Biochemist: The target is an ATP-binding protein from Verrucomicrobiota, possibly just one domain, and the site is a patch of helices and loops. Our binder is a nanobody, numbered sequentially along its chain.

Target: MAATAAYTIQGTLPELSRVAALMTSFLEEQETPPAAVFAANLALEEIVTNTIKYGLFPEVHPGISITVHALADQVELVIEDEAAAFDPFAMETPDTSIPLAERQVGGLGIHLIRNMLDTFSYERSGKRNIIRLTKRFS

Starting nanobody: EVQLVESGGGLVQAGGSLGLSCSASGLTFSNYNMGWYRQAPGKQREFVARIDIAGDTYYADTVKGRFTISRDNAKNTVYLQMNSLKPEDTAVYYCSSVNYGGSEYWGQGTLVTVSS

Structural biologist: All structures and binding outcomes here are predictions, without experimental support. Each variant is made from the incumbent, the best design so far, and compared with it.

Biochemist: Binder Asp52, in CDR2, packs on target Ala85, hydrogen-bonds to its backbone and forms a salt bridge with Arg124. Does D52T impair binding?

Structural biologist: Yes, predicted binding is impaired. No reliable pose emerges, perhaps because threonine lacks aspartate's charge and reach.

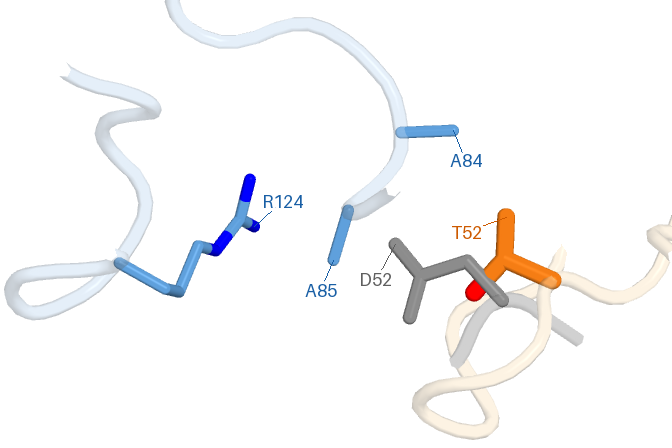
D52T near target Ala84, Ala85 and Arg124, with the old side chain gray, the new one orange and target residues blue. Here and below, any dashes link polar atoms that lie close in one sampled model; the text goes by what most predictions agree on, which may be fewer bonds.

Biochemist: Binder Arg50, also in CDR2, rests against target Phe57. Suppose R50H were present: would we have a poorer binder?

Structural biologist: No, a better one by prediction, and it becomes the incumbent. Histidine keeps that contact, while binder Asp52 gains target Ala84. A compact polar ring may fit here better than a long, charged chain.

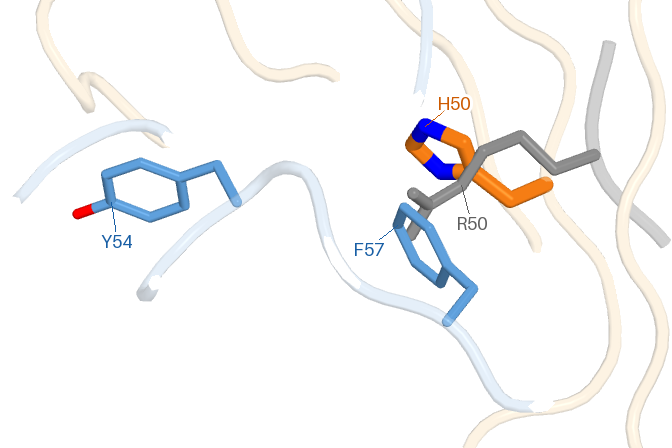
R50H beside target Tyr54 and Phe57.

Biochemist: With binder His50 now against target Phe57, what do you predict for H50F?

Structural biologist: Complex formation is predicted to be disfavoured. Phenylalanine leaves Phe57 and only grazes target Ala84. Binder Thr28 gains hydrogen bonds to target Glu92, but target Glu59 loses binder Lys64 and sits near the like-charged binder Asp61. The larger, nonpolar ring may shift the pose.

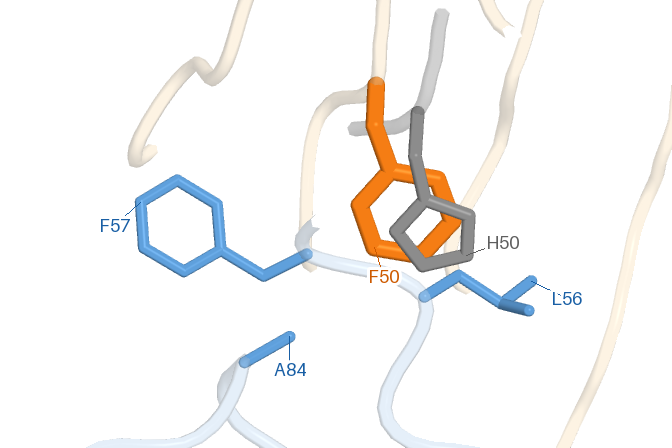
H50F with target Leu56, Phe57 and Ala84.

Biochemist: Binder Tyr32, in CDR1, has no stable contact, while Tyr100, in CDR3, lies against target Ile47, Asn50, Phe86, Pro88 and Ile110. Can Y32W with Y100W out-bind the incumbent?

Structural biologist: Yes, in the prediction it can, and both changes carry forward. Trp32 still has no stable partner, and Trp100 touches the same residues. The broader indole may cover this largely hydrophobic patch better, but this variant cannot separate the changes.

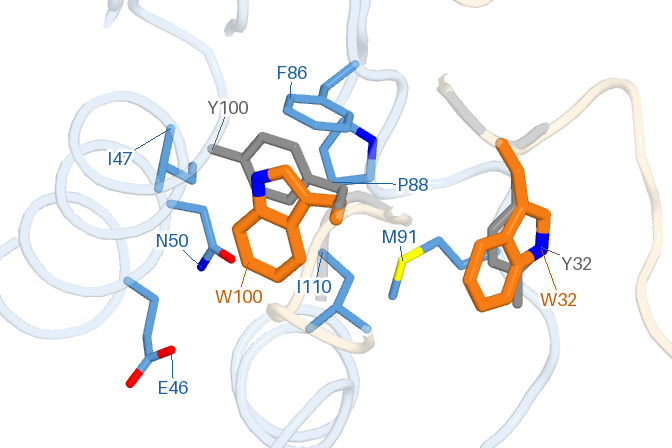
Y100W and Y32W with target Ile47, Asn50, Phe86, Pro88, Met91 and Ile110.

Biochemist: In CDR2, binder Tyr58 packs on target Phe57, Val60 and Ala84 and hydrogen-bonds to Arg124. Binder Tyr59 makes a backbone hydrogen bond to target Glu59. Does Y58V with Y59E impair binding?

Structural biologist: Yes, predicted binding is severely impaired. Valine just brushes Phe57, the new glutamate finds no lasting partner, and binder Lys64 loses its salt bridge to target Glu59. Lost aromatic packing and charge repulsion could both contribute.

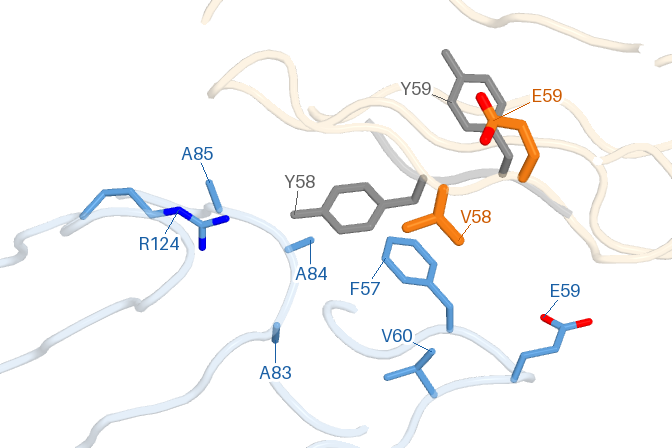
Y58V and Y59E near target Phe57, Glu59, Val60, Ala84 and Arg124.

Biochemist: Binder Asn31, in CDR1, touches target Ala90 and hydrogen-bonds to its backbone, and His50 meets target Phe57. Would N31F with H50L make a poorer binder?

Structural biologist: Yes, a poorer one is expected. Phe31 packs on target Ala90 and Met91 without the hydrogen bond, and Leu50 keeps Phe57. Binder Asp52 and Ile53 lose target Ala84 and Asp87, respectively. Either lost polar side chain might be responsible.

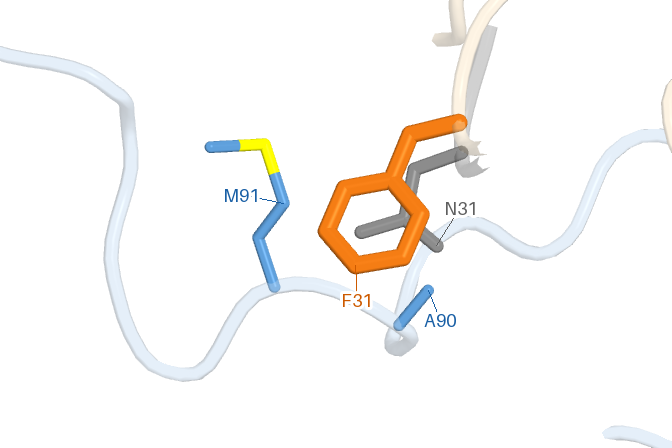
N31F beside target Ala90 and Met91.

Biochemist: Binder Gly102, in CDR3, makes a backbone hydrogen bond to target Tyr54. How does G102F affect complex formation?

Structural biologist: It is predicted to be favoured, giving a new incumbent. The ring nestles against target Phe86, Pro88, Met91, Gly107 and Ile110, probably burying hydrophobic surface that glycine cannot cover. Binder Trp32 now reaches target Met91, and Trp100 gains target Tyr54 as binder Glu104 loses it.

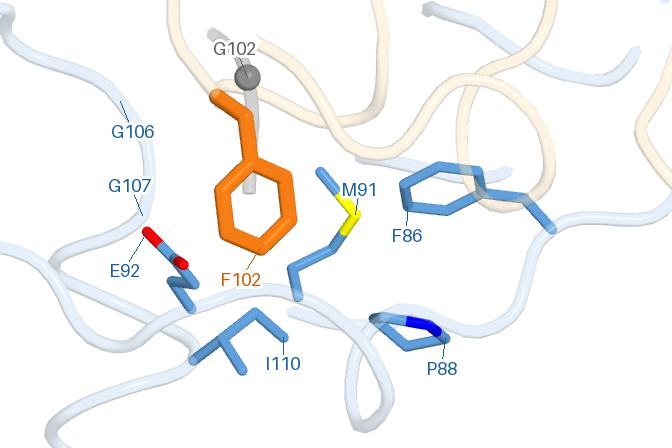
G102F, with the old binder laid onto the new pose, among target Phe86, Pro88, Met91, Gly107 and Ile110.

Biochemist: Binder Asn99, in CDR3, leans on target Phe86. Can N99G out-bind the incumbent?

Structural biologist: No, the prediction is roughly a tie, so Asn99 stays. Glycine hardly meets Phe86, binder Phe102 loses it, and binder Ser103 loses its hydrogen bond to target Gln104. A new one from binder Glu104 to target Tyr54 may compensate.

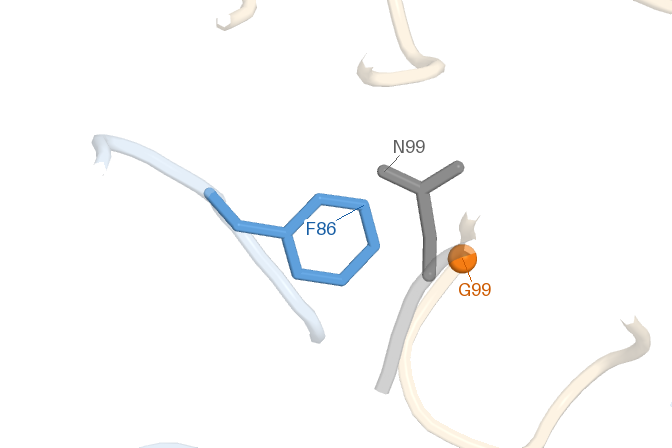
N99G beside target Phe86.

Biochemist: Binder Trp100 now spans target Ile47, Asn50, Tyr54, Phe86, Pro88 and Ile110. Does reverting it alone, W100Y, impair binding?

Structural biologist: Yes, predicted binding drops sharply. Tyrosine hydrogen-bonds to the Ile47 backbone but loses its packing on Ile47 and Tyr54, and binder Ser103 releases target Gln104. This isolates the tryptophan's value in the incumbent, probably its broader surface.

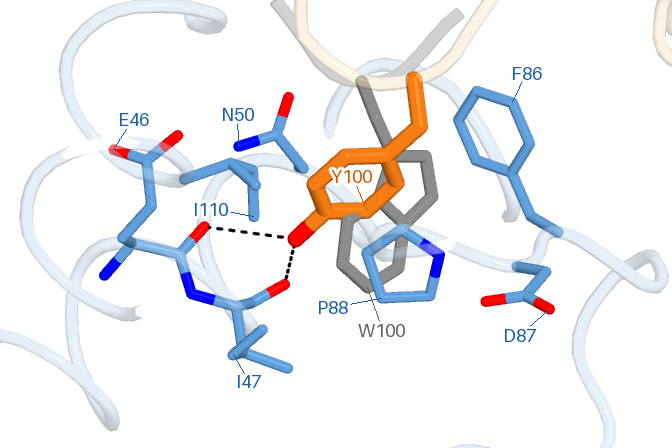
W100Y among target Ile47, Asn50, Phe86, Pro88 and Ile110.

Biochemist: Binder Trp32 touches target Met91, and Trp100 covers its patch. Suppose both revert, W32Y with W100Y: is that a poorer binder?

Structural biologist: Yes, far poorer by prediction. Tyr32 keeps Met91, while Tyr100 shifts to target Asn50, Thr51, Tyr54 and Phe86, abandoning Ile47, Pro88 and Ile110. Since W100Y alone is so costly, Trp32's contribution remains unclear.

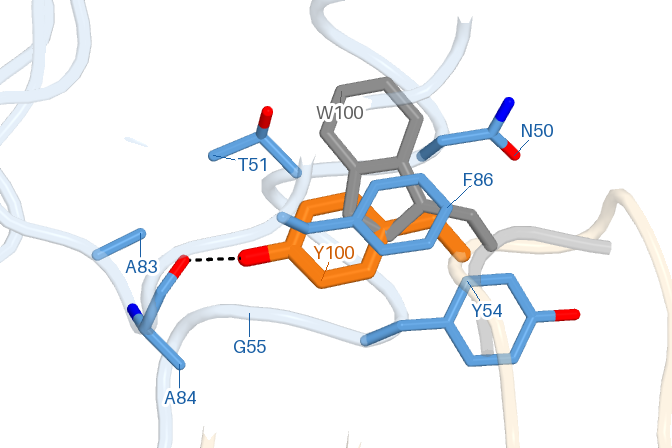
W100Y near target Asn50, Thr51, Tyr54 and Phe86.

Biochemist: Binder Asn99 and Trp100 both touch target Phe86. What do you predict for N99G with W100Y?

Structural biologist: Complex formation is predicted to be disfavoured. Gly99 skims Phe86, Tyr100 retains only target Ile110, and binder Gly101 and Phe102 lose target Gly107. The contacts don't explain why this costs less than W100Y alone.

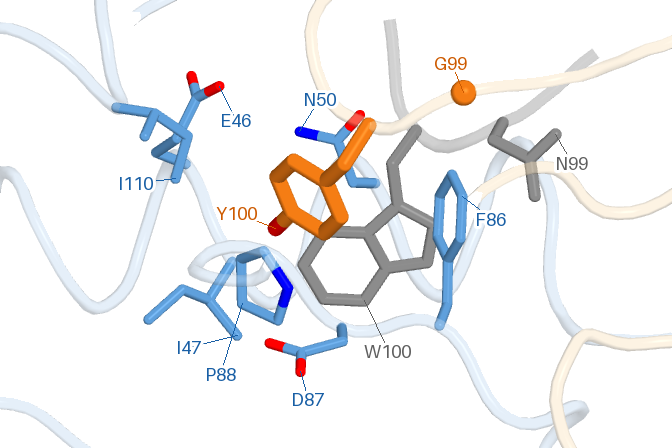
W100Y and N99G with target Ile47, Asn50, Phe86, Pro88 and Ile110.

Biochemist: Binder Tyr105, in CDR3, hydrogen-bonds to target Gln104. Can Y105H, with W100Y on the hydrophobic patch, out-bind the incumbent?

Structural biologist: No, it is predicted to fall short. His105 has no steady partner. Tyr100 keeps most of the patch and hydrogen-bonds to the target Ile47 backbone, but binder Phe102 trades target Phe86, Gly107 and Ile110 for Pro94. The histidine's own effect is uncertain.

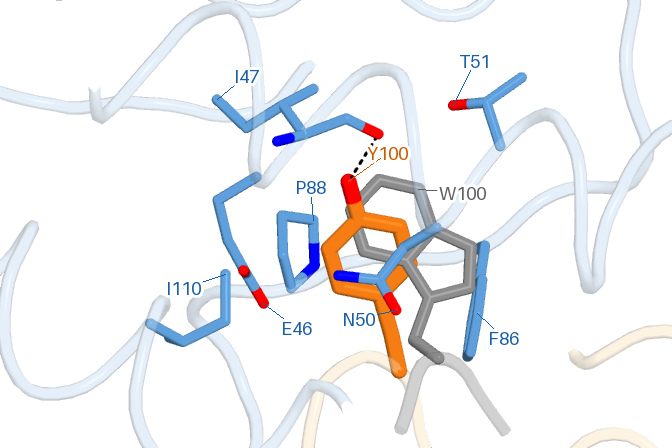
W100Y among target Ile47, Asn50, Thr51, Phe86 and Ile110.

Biochemist: Binder Ser103, in CDR3, also hydrogen-bonds to target Gln104. Does S103K, with W100I on the patch, impair binding?

Structural biologist: Yes, predicted binding is greatly impaired, with no dependable pose. Isoleucine may be too small to replace the indole, though the long, charged lysine could also be to blame.

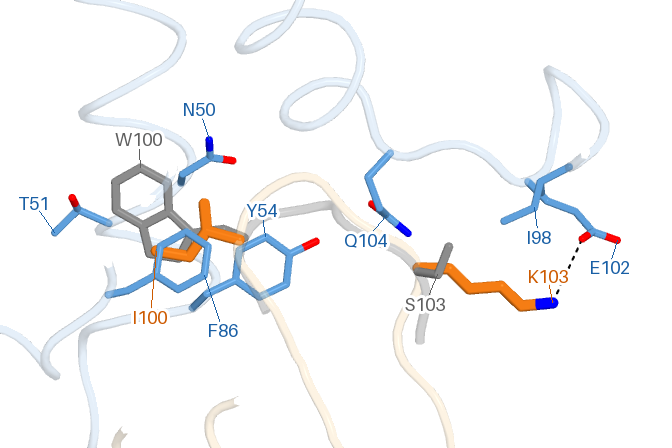
W100I and S103K near target Asn50, Tyr54, Phe86 and Gln104.

Biochemist: Binder Asn99 sits against the aromatic target Phe86. Would N99F make a poorer binder?

Structural biologist: Yes, a much poorer one is expected. The ring contacts target Met91 instead, and binder Phe102 loses target Phe86 and Ile110. Added bulk may push the loop out of place.

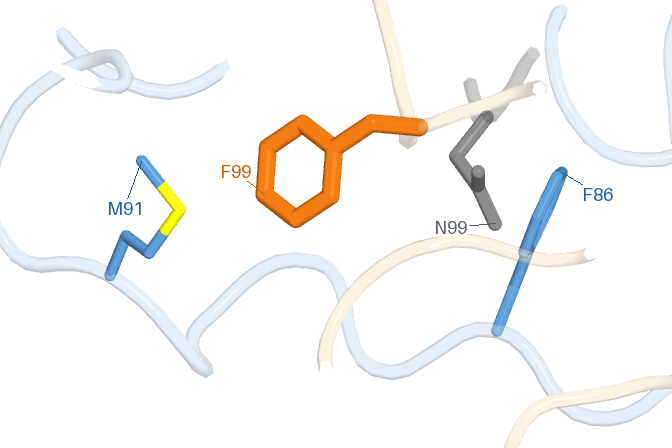
N99F with target Phe86 and Met91.

Biochemist: And what do you predict for N99V, at that same contact with target Phe86?

Structural biologist: Complex formation is predicted to be strongly disfavoured. Valine also turns to target Met91, and binder Phe102 again loses Phe86 and Ile110, though Trp100 gains a hydrogen bond to target Asn50. Since glycine is tolerated, branched or bulky hydrophobic groups here may distort CDR3.

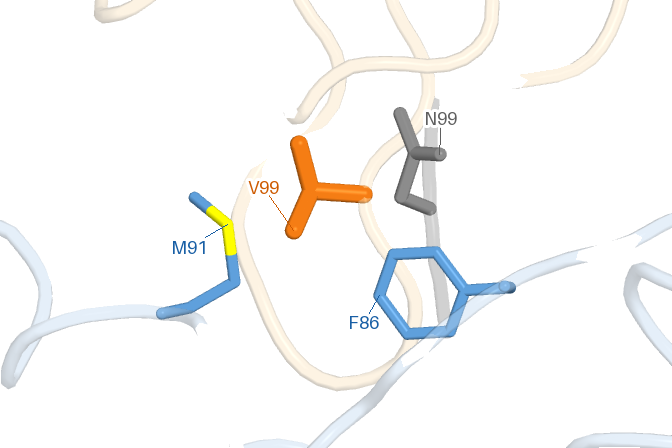
N99V with target Phe86 and Met91.

Biochemist: Which design is best overall?

Structural biologist: The one carrying Y32W, R50H, Y100W and G102F. It is predicted to bind far better than the start, with moderate confidence in the interface.

Final nanobody: EVQLVESGGGLVQAGGSLGLSCSASGLTFSNWNMGWYRQAPGKQREFVAHIDIAGDTYYADTVKGRFTISRDNAKNTVYLQMNSLKPEDTAVYYCSSVNWGFSEYWGQGTLVTVSS

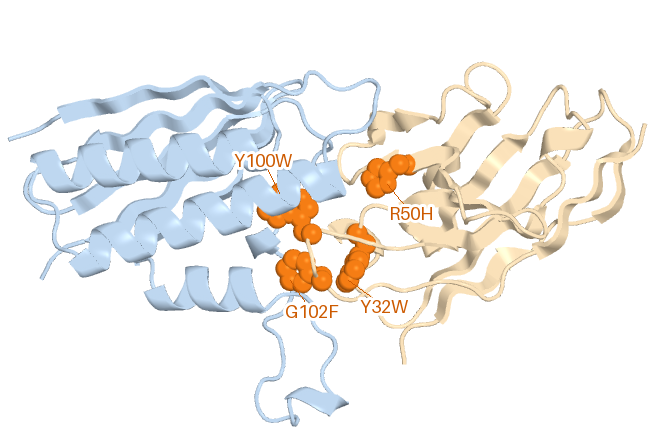
The final complex, with the target pale blue, the binder pale orange and side chains differing from the start as orange spheres.

Biochemist: What does this target want from a binder?

Structural biologist: The predictions favour large aromatics in CDR3, Trp100 and Phe102, over the hydrophobic patch around target Phe86, Pro88 and Ile110, with asparagine or glycine at binder position 99. In CDR2 they favour His50 against target Phe57 and Asp52 at the target Ala85 backbone.

Binder Tyr58's packing and the hydrogen bonds from Ser103 and Tyr105 to target Gln104 look worth keeping, though none is tested alone. So do the salt bridges from binder Asp56 to target Arg124 and Lys127, and from binder Lys64 to target Glu59. The predictions argue against shrinking binder residue 100, valine or phenylalanine at 99, phenylalanine at 50 and threonine at 52.